Interviewer: What is the target, and where does the binder sit?

Designer: It is a STAS domain-containing protein from Paenibacillus. The site is mostly helical, mixing nonpolar patches with polar and charged side chains. Every structure and outcome here is computed, not measured.

Interviewer: The target sequence is: MGKFILKTDSEKKIINIELEGTFSNEDGLKSIQAYQQTVNPITPSEYALQIDCRKLNVTAPDVVPLLEGCFVMFKADGFERVSLTLENNPILKMQLARLGRKAGLENLEITSTVQA

The starting minibinder, 77 residues long, is: SREEERAMIRAIRLAIEPLEGLQAAFRAAGGAKQRRLRVLIDFMKRWIKNQFALLQQIPFRDYGESQREIERAPAGP

Modelled complex:
Amino acid sequence: MGKFILKTDSEKKIINIELEGTFSNEDGLKSIQAYQQTVNPITPSEYALQIDCRKLNVTAPDVVPLLEGCFVMFKADGFERVSLTLENNPILKMQLARLGRKAGLENLEITSTVQA
Amino acid sequence: SREEERAMIRAIRLAIEPLEGLQAAFRAAGGAKQRRLRVLIDFMKRWIKNQFALLQQIPFRDYGESQREIERAPAGP
């Protein structure tokens, strides 16, 4: 089951998202709804989007179109910067990088951390 | 399979409410916000359409069973 946690830091102009597990389409749709509720009252171009994917599993093929839609949303919202943090997951890194390029998200940074 | 079909039906039902919310926000918005919402609305409509198309590709036997389950579902929890 996919878990989604979203926190806004209006002082630093940062939106933090934490993703965990394996997302179904149902999980993804609920996450999109929560994201839209957070972004609706703000100006996303003033914010950095930081996404913690360290506990995120590779997205199954039937859910990939919805994940692509998330990157399309990030591009359209125009965040100042979008960063993804991974932990020793080269397959997930390739998946996320490919989808970000396909969506035209030019300010995307993907960082892998070494396990402690 | 029946599990995949049920999951697709549930996902389609869950997508309708967010789409309606986006459409309402679109009508209330202007300028750049309206343009951003249009991108998202167009994506959601295409996604729903594609899920329906995938449902139609399920074998005929499974289609009949899905119709019966929808008709037998209680009005609520």
């Amino acid at each position: 089951m996919g878990k989604f946690i979203l926190k806004t830091d209006s002082e630093k102009k940062i939106i933090n998202i934490e993703l965990e597990g394996t997302f179904s389409n149902e999980d993804g749709l609920k996450s999109i709804q929560a994201y839209q509720q957070t972004v609706n009252p703000i100006t996303p171009s003033e914010y950095a989007l930081q996404i913690d994917c360290r506990k995120l599993n590779v997205t199954a093929p039937d859910v990939v179109p919805l994940l692509e839609g998330c990157f399309v949303m990030f591009k359209a919202d125009g965040f100042e910067r979008v960063s993804l943090t991974l932990e020793n997951n080269p397959i997930l890194k390739m998946q996320l990088a490919r989808l970000g390029r396909k969506a035209g998200l030019e300010n995307l940074e993907i960082t892998s951390t070494v396990q402690a | 399979s029946r599990e995949e079909e049920r999951a697709m039906i549930r996902a389609i039902r869950l997508a309708i409410e967010p789409l309606e919310g986006l459409q309402a926000a679109f009508r209330a918005a202007g300028g750049a916000k309206q343009r951003r919402l249009r991108v998202l609305i167009d994506f959601m409509k295409r996604w729903i359409k594609n899920q329906f198309a995938l449902l139609q590709q399920i074998p005929f036997r499974d289609y009949g069973e899905s119709q019966r389950e929808i008709e037998r579902a209680p009005a609520g929890p």

Rate the binder substitutions p.Leu14Phe and p.Arg36Asn together: do they help, hurt, or make no difference?

Designer: They are predicted to hurt badly. Originally, Leu14 in the binder's first helix touches target Glu26, while Arg36 in its second helix meets target Ala76 and forms a salt bridge with Asp77. Asparagine cannot keep that charge pair, but the candidate has no reliable placement, and neither substitution can be blamed alone.

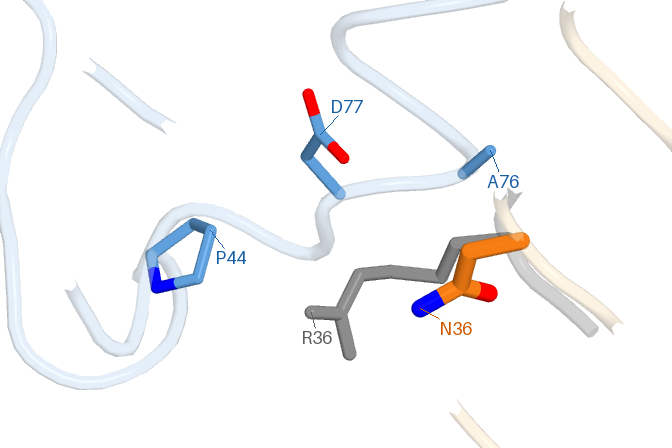
The p.Arg36Asn substitution is overlaid on the earlier pose, with the old side chain gray, the new one orange, and target Pro44, Ala76 and Asp77 blue. The close-ups each come from a single predicted structure, whose polar contacts are dashed; only those that persist from model to model count as bonds in the text.

Interviewer: How's binding affected by p.Met44Asp?

Designer: Negatively, in the prediction. Met44, on the binder's second helix, only grazes target Leu29, and with aspartate the model finds no convincing arrangement. A charge may be costly in these nonpolar surroundings.

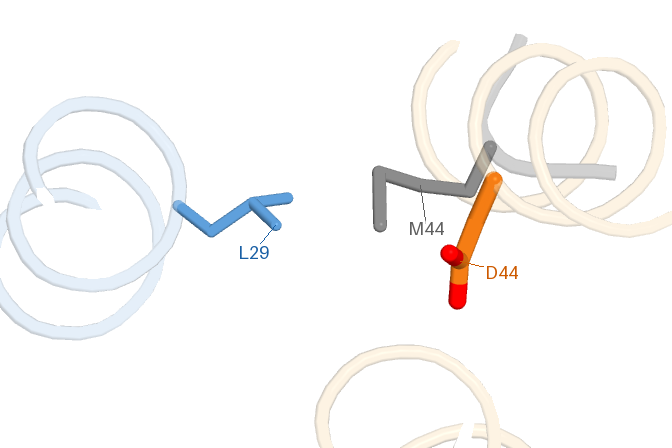
The p.Met44Asp substitution is overlaid on the earlier pose beside target Leu29.

Interviewer: Is p.Pro18Ile with p.Gly21Glu expected to enhance or reduce affinity?

Designer: It is expected to enhance it greatly, and this becomes the running best. In the first helix, Pro18 touches target Gln33, whereas isoleucine also reaches Leu29. Glu21 hydrogen-bonds to target Gln33, where glycine has no stable contact. Binder Leu14 loses target Glu26, and binder Lys33 loses a hydrogen bond to target Asn40. Replacing proline and glycine may also steady the helix, though the credit belongs to the pair.

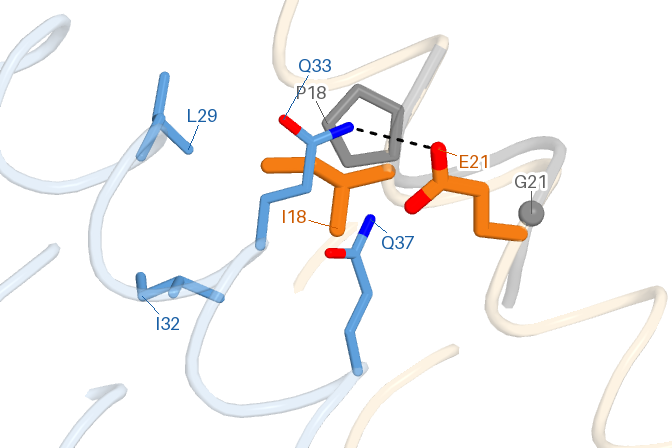
The p.Pro18Ile and p.Gly21Glu substitutions appear with target Leu29, Ile32, Gln33 and Gln37.

Interviewer: Is p.Phe43Trp better, worse, or the same as the running best?

Designer: About the same, as modelled, so phenylalanine stays. From the second helix it rests on target Leu66 and Gly69. The larger tryptophan adds Pro65 and Val72, without evident benefit.

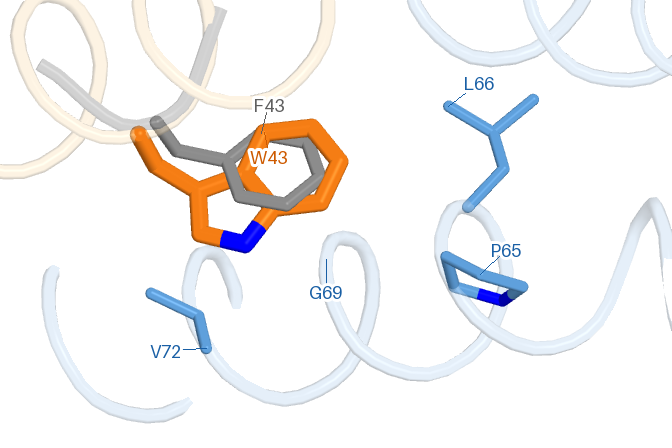
The p.Phe43Trp substitution appears with target Pro65, Leu66, Gly69 and Val72.

Interviewer: How do you rate p.Ala15Val?

Designer: It hurts predicted binding severely. Both side chains touch target Leu29 from the first helix, and binder Met44 even gains contacts, so the contacts don't explain it. Perhaps a branched side chain is too bulky here.

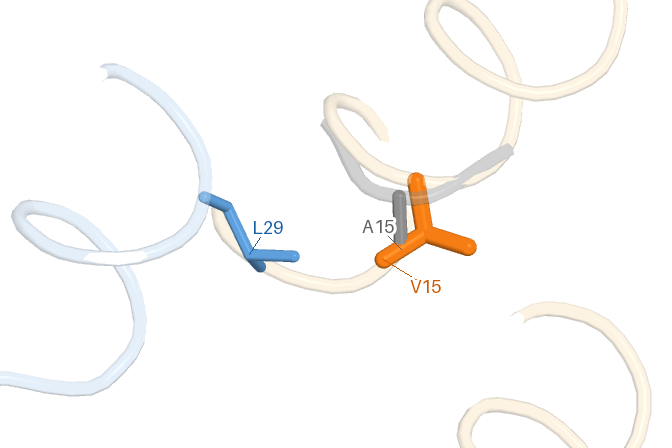
The p.Ala15Val substitution appears beside target Leu29.

Interviewer: How's binding affected by p.Met44Phe?

Designer: It isn't, really, in the prediction. Methionine's faint contact with target Leu29 gives way to a ring against Ile32. The position seems to tolerate another nonpolar residue, but methionine stays.

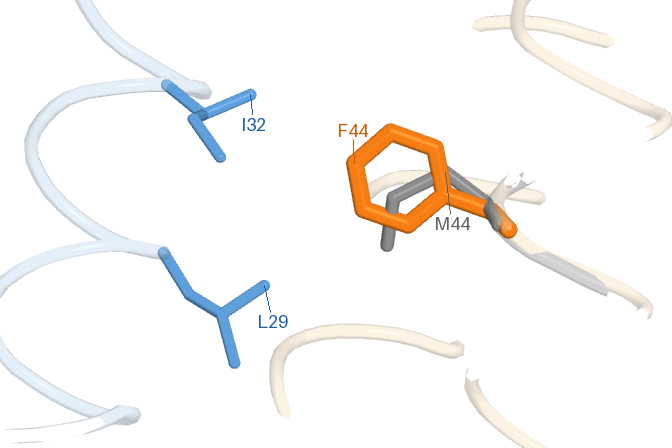
The p.Met44Phe substitution appears with target Leu29 and Ile32.

Interviewer: Is p.Arg72Glu expected to be affinity-enhancing or affinity-reducing?

Designer: Expected to be neither. This binder loop position has no lasting target contact with either charge, and arginine is kept.

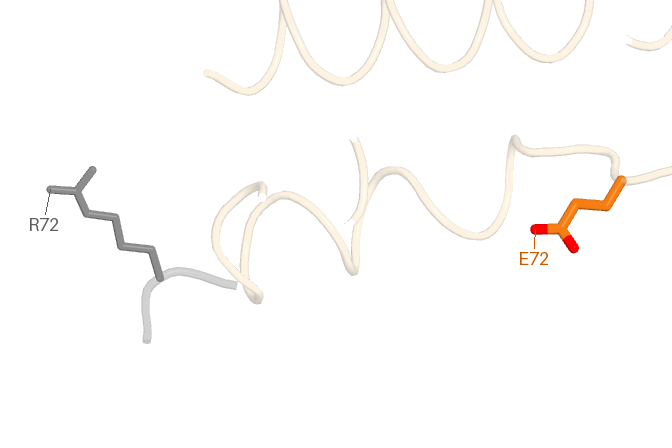
The p.Arg72Glu substitution is shown with the old binder overlaid on the new pose and no target residue nearby.

Interviewer: How does p.Glu21Thr with p.Leu40Trp compare with the running best?

Designer: It is predicted to be about the same, and isn't carried forward. Threonine gives up the hydrogen bond to target Gln33. In the second helix, Leu40 touches target Met73, while tryptophan also reaches Ile32, Tyr35 and Gln36 and hydrogen-bonds to Asp77. A loss and a gain may cancel, or both may matter little.

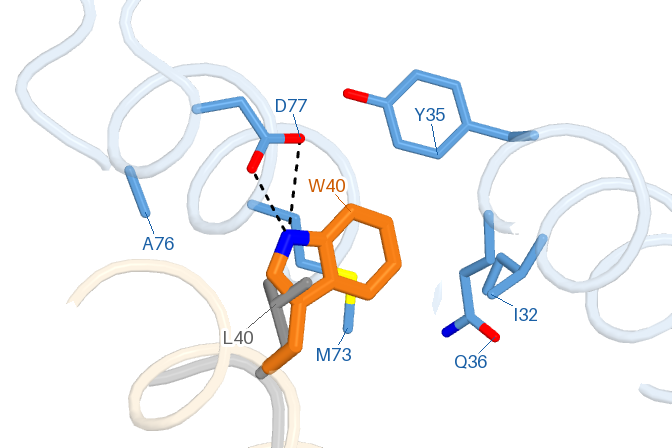
The p.Leu40Trp substitution appears with target Ile32, Tyr35, Gln36, Met73 and Asp77.

Interviewer: Rate p.Leu14Arg with p.Ala15Lys: helps, hurts, or neutral?

Designer: Hurts greatly, by the prediction. In the running best, Leu14 lies against target Leu29 and Lys30, and binder Ala15 against Leu29. The candidate cannot be placed with confidence. Long, positive side chains might crowd that patch or repel Lys30, but their effects aren't separated.

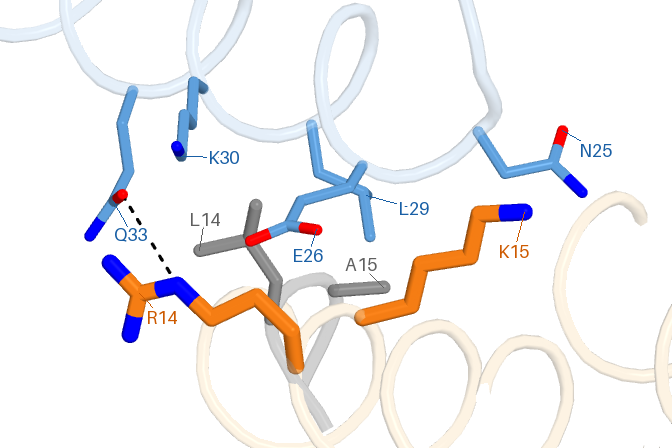
The p.Leu14Arg and p.Ala15Lys substitutions appear with target Glu26, Leu29 and Lys30.

Interviewer: What does p.Leu14Glu do to binding?

Designer: It weakens predicted binding. Leucine's contacts with target Leu29 and Lys30 are replaced by a negative charge near target Glu26, so repulsion is a likely cause.

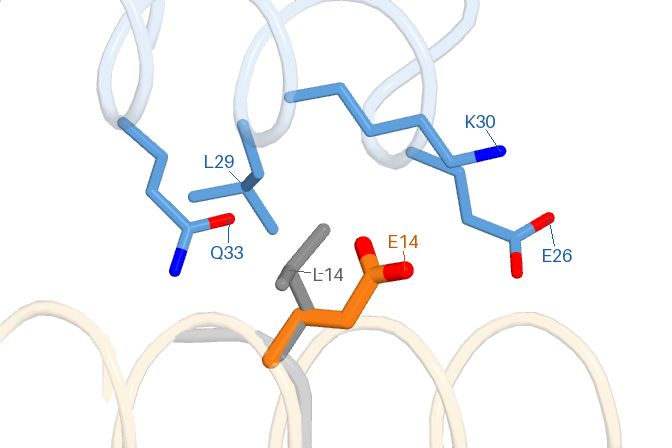
The p.Leu14Glu substitution appears with target Glu26, Leu29, Lys30 and Gln33.

Interviewer: Is p.Leu40Lys expected to enhance or reduce affinity?

Designer: Expected to enhance it, making this the running best. Lysine keeps leucine's contact with target Met73 and adds a hydrogen bond to Gln36 and a salt bridge to Asp77. Binder Glu21, Lys33 and Phe43 also gain contacts with target Gln37, Asn40 and Met73, respectively. A polar residue may suit this partly polar spot better than leucine, though no single bond is shown to be responsible.

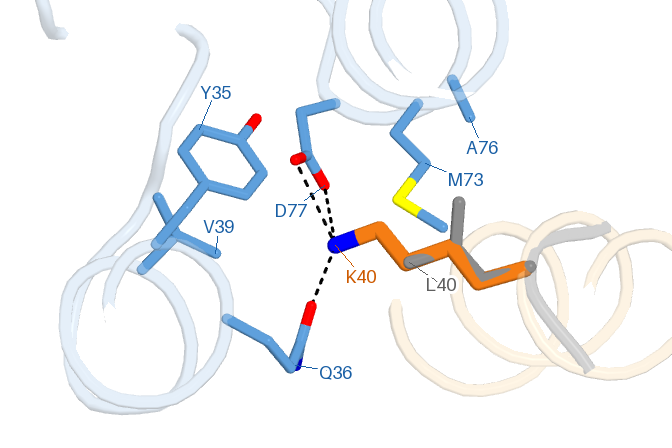
The p.Leu40Lys substitution appears with target Gln36, Met73 and Asp77.

Interviewer: Is p.Leu14Arg with p.Phe43Trp better, worse, or the same?

Designer: About the same in the model, so neither is kept. Arginine retains target Leu29 and Lys30 and hydrogen-bonds to Gln33, despite the like charge of Lys30. Tryptophan again adds target Pro65 and Val72. Since arginine is tolerated here, p.Ala15Lys looks the likelier problem in the earlier pair, although the backgrounds differ.

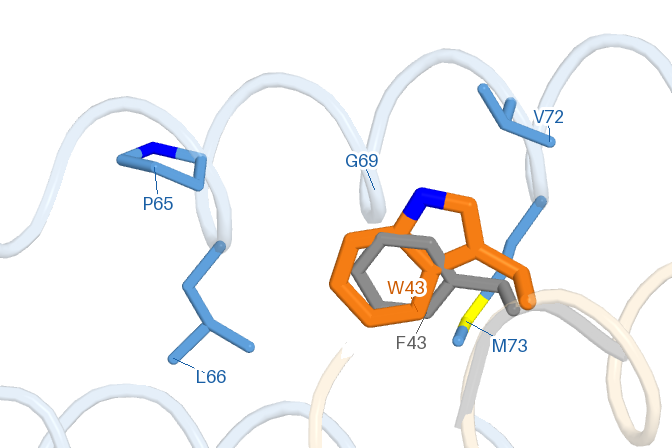
The p.Phe43Trp substitution appears with target Pro65, Leu66, Gly69, Val72 and Met73.

Interviewer: What's your rating of p.Ser66Leu?

Designer: Neutral, as predicted. Neither residue engages the target steadily from the binder's third helix, and serine stays.

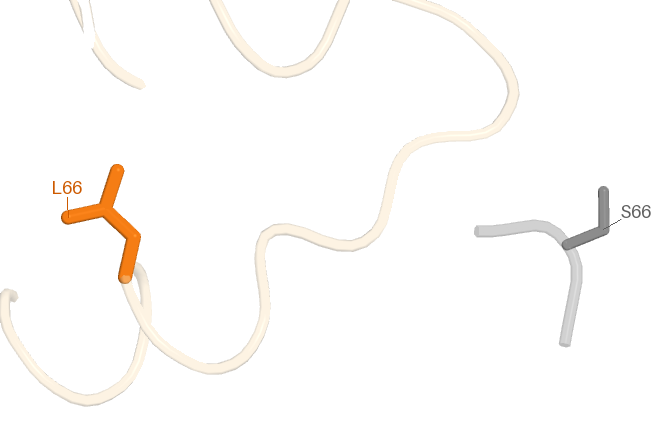
The p.Ser66Leu substitution is shown with the old binder overlaid on the new pose and no target residue nearby.

Interviewer: How's binding affected by p.Gln51Glu?

Designer: Hardly at all, in the prediction. Both side chains only brush target Asn25 from the second helix, probably too lightly for the charge to matter. Glutamine stays.

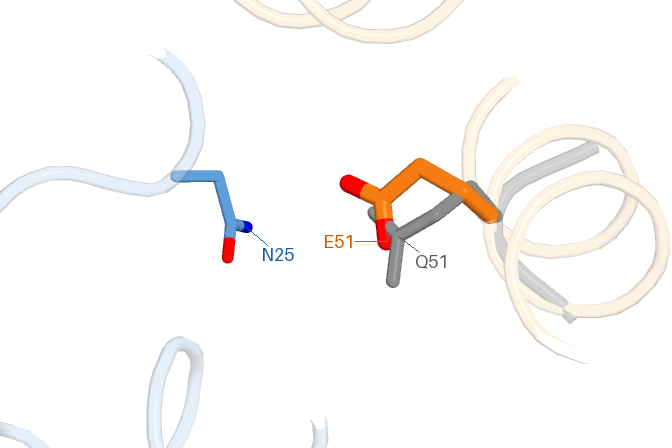
The p.Gln51Glu substitution appears beside target Asn25.

Interviewer: Is p.Arg36Tyr with p.Leu37Gln expected to raise or lower affinity?

Designer: Expected to lower it. Binder Arg36 touches target Pro44 and Ala76 and pairs with Asp77, while tyrosine keeps only Ala76. Binder position 37 stays marginal, skimming target Gln36 and now Asn40. Binder Lys33 also loses a hydrogen bond, and Phe43 loses target Met73. The missing salt bridge is a plausible cause, but it isn't isolated.

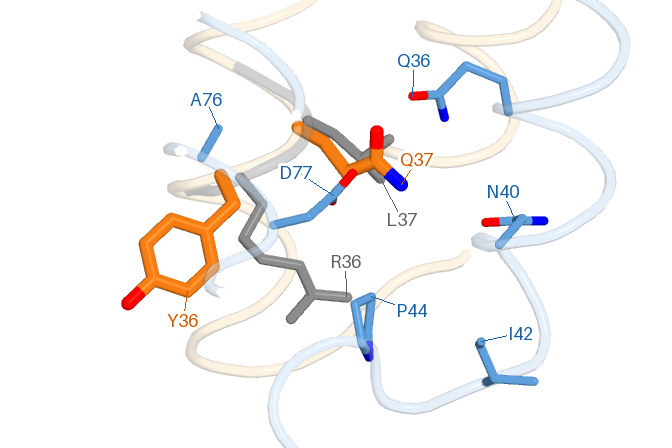
The p.Arg36Tyr and p.Leu37Gln substitutions appear with target Gln36, Asn40, Pro44, Ala76 and Asp77.

Interviewer: Against the running best, where does p.Glu21Gln with p.Phe43Tyr stand?

Designer: About level, as computed, and it isn't adopted. Glutamine keeps the hydrogen bond to target Gln33 but loses Gln37. Tyrosine trades target Leu66 and Met73 for Val72 and hydrogen bonds to the backbone of Pro65 and Gly69. Both look like tolerable, conservative changes.

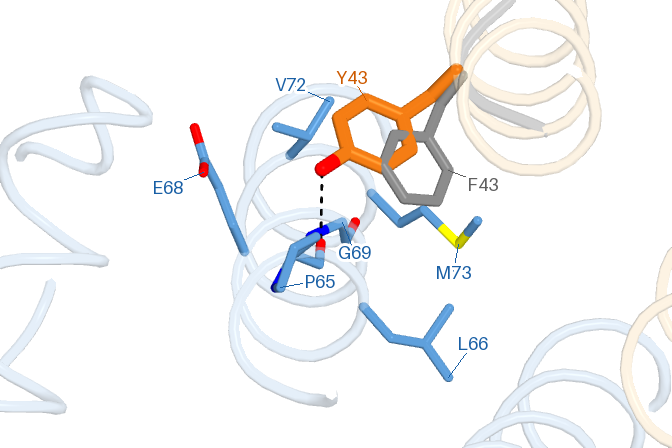
The p.Phe43Tyr substitution appears with target Pro65, Leu66, Gly69, Val72 and Met73.

Interviewer: Rate p.Ile18Tyr with p.Trp47Gln: helps, hurts, or neutral?

Designer: Hurts heavily, in the prediction. Binder Ile18 covers target Leu29, Ile32 and Gln33, whereas tyrosine leaves Leu29 and adds Gln36 and Met73. Trp47, on the binder's second helix, spans target Asn25, Leu29 and Leu66, and glutamine keeps only Leu66. Binder Glu21 also loses its bond to target Gln37. Uncovering Leu29 may be the cost, and both substitutions take part in that.

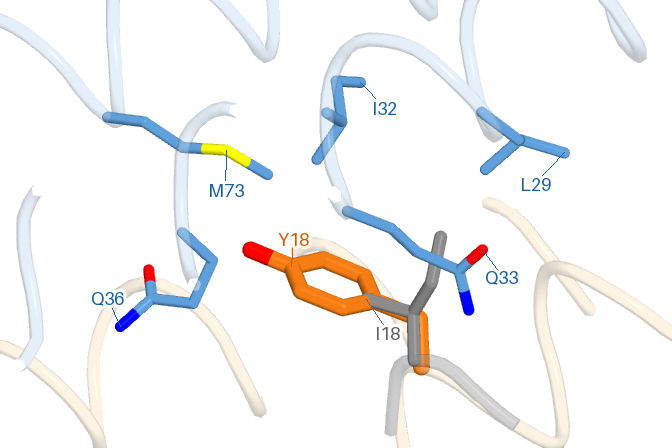
The p.Ile18Tyr substitution appears with target Leu29, Ile32, Gln33, Gln36 and Met73.

Interviewer: How's binding affected by p.Lys40Ser?

Designer: Predicted binding barely moves, so lysine stays. Serine still touches target Met73 but lacks the bonds to Gln36 and Asp77. Those bonds therefore seem dispensable, and lysine's advantage over leucine may owe more to general polarity.

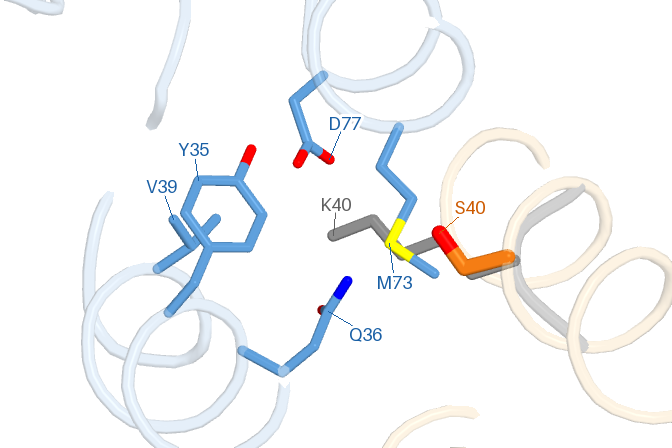
The p.Lys40Ser substitution appears with target Gln36, Met73 and Asp77.

Interviewer: Which candidate is best overall?

Designer: The one carrying p.Pro18Ile, p.Gly21Glu and p.Leu40Lys. It ranks far above the start, with a confidently predicted interface. Its sequence is: SREEERAMIRAIRLAIEILEELQAAFRAAGGAKQRRLRVKIDFMKRWIKNQFALLQQIPFRDYGESQREIERAPAGP

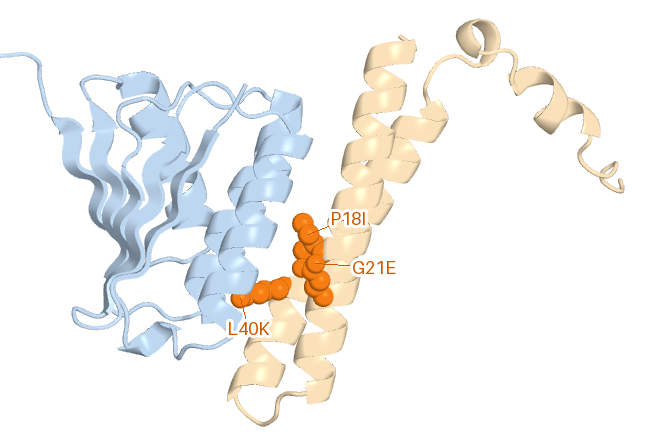
The whole final complex shows the target in pale blue and the binder in pale orange, with side chains that differ from the start as orange spheres.

Interviewer: What does this target want from a binder?

Designer: The predictions favor two helices that cover target Leu29 with nonpolar side chains: binder Leu14, a small Ala15, an aliphatic Ile18 and a broad Trp47. They also favor a hydrogen-bonding residue at binder position 21, facing target Gln33, and binder Arg36 against target Asp77. The evidence for positions 18, 21, 36 and 47 comes only from paired substitutions.

Binder position 40 does well with polar lysine or serine, position 43 accepts phenylalanine, tyrosine or tryptophan near target Gly69, and position 44 accepts methionine or phenylalanine. The predictions disfavor extra bulk at 15, negative charge at 14 or 44, and proline at 18 together with glycine at 21. Additional contacts alone don't reliably improve predicted binding.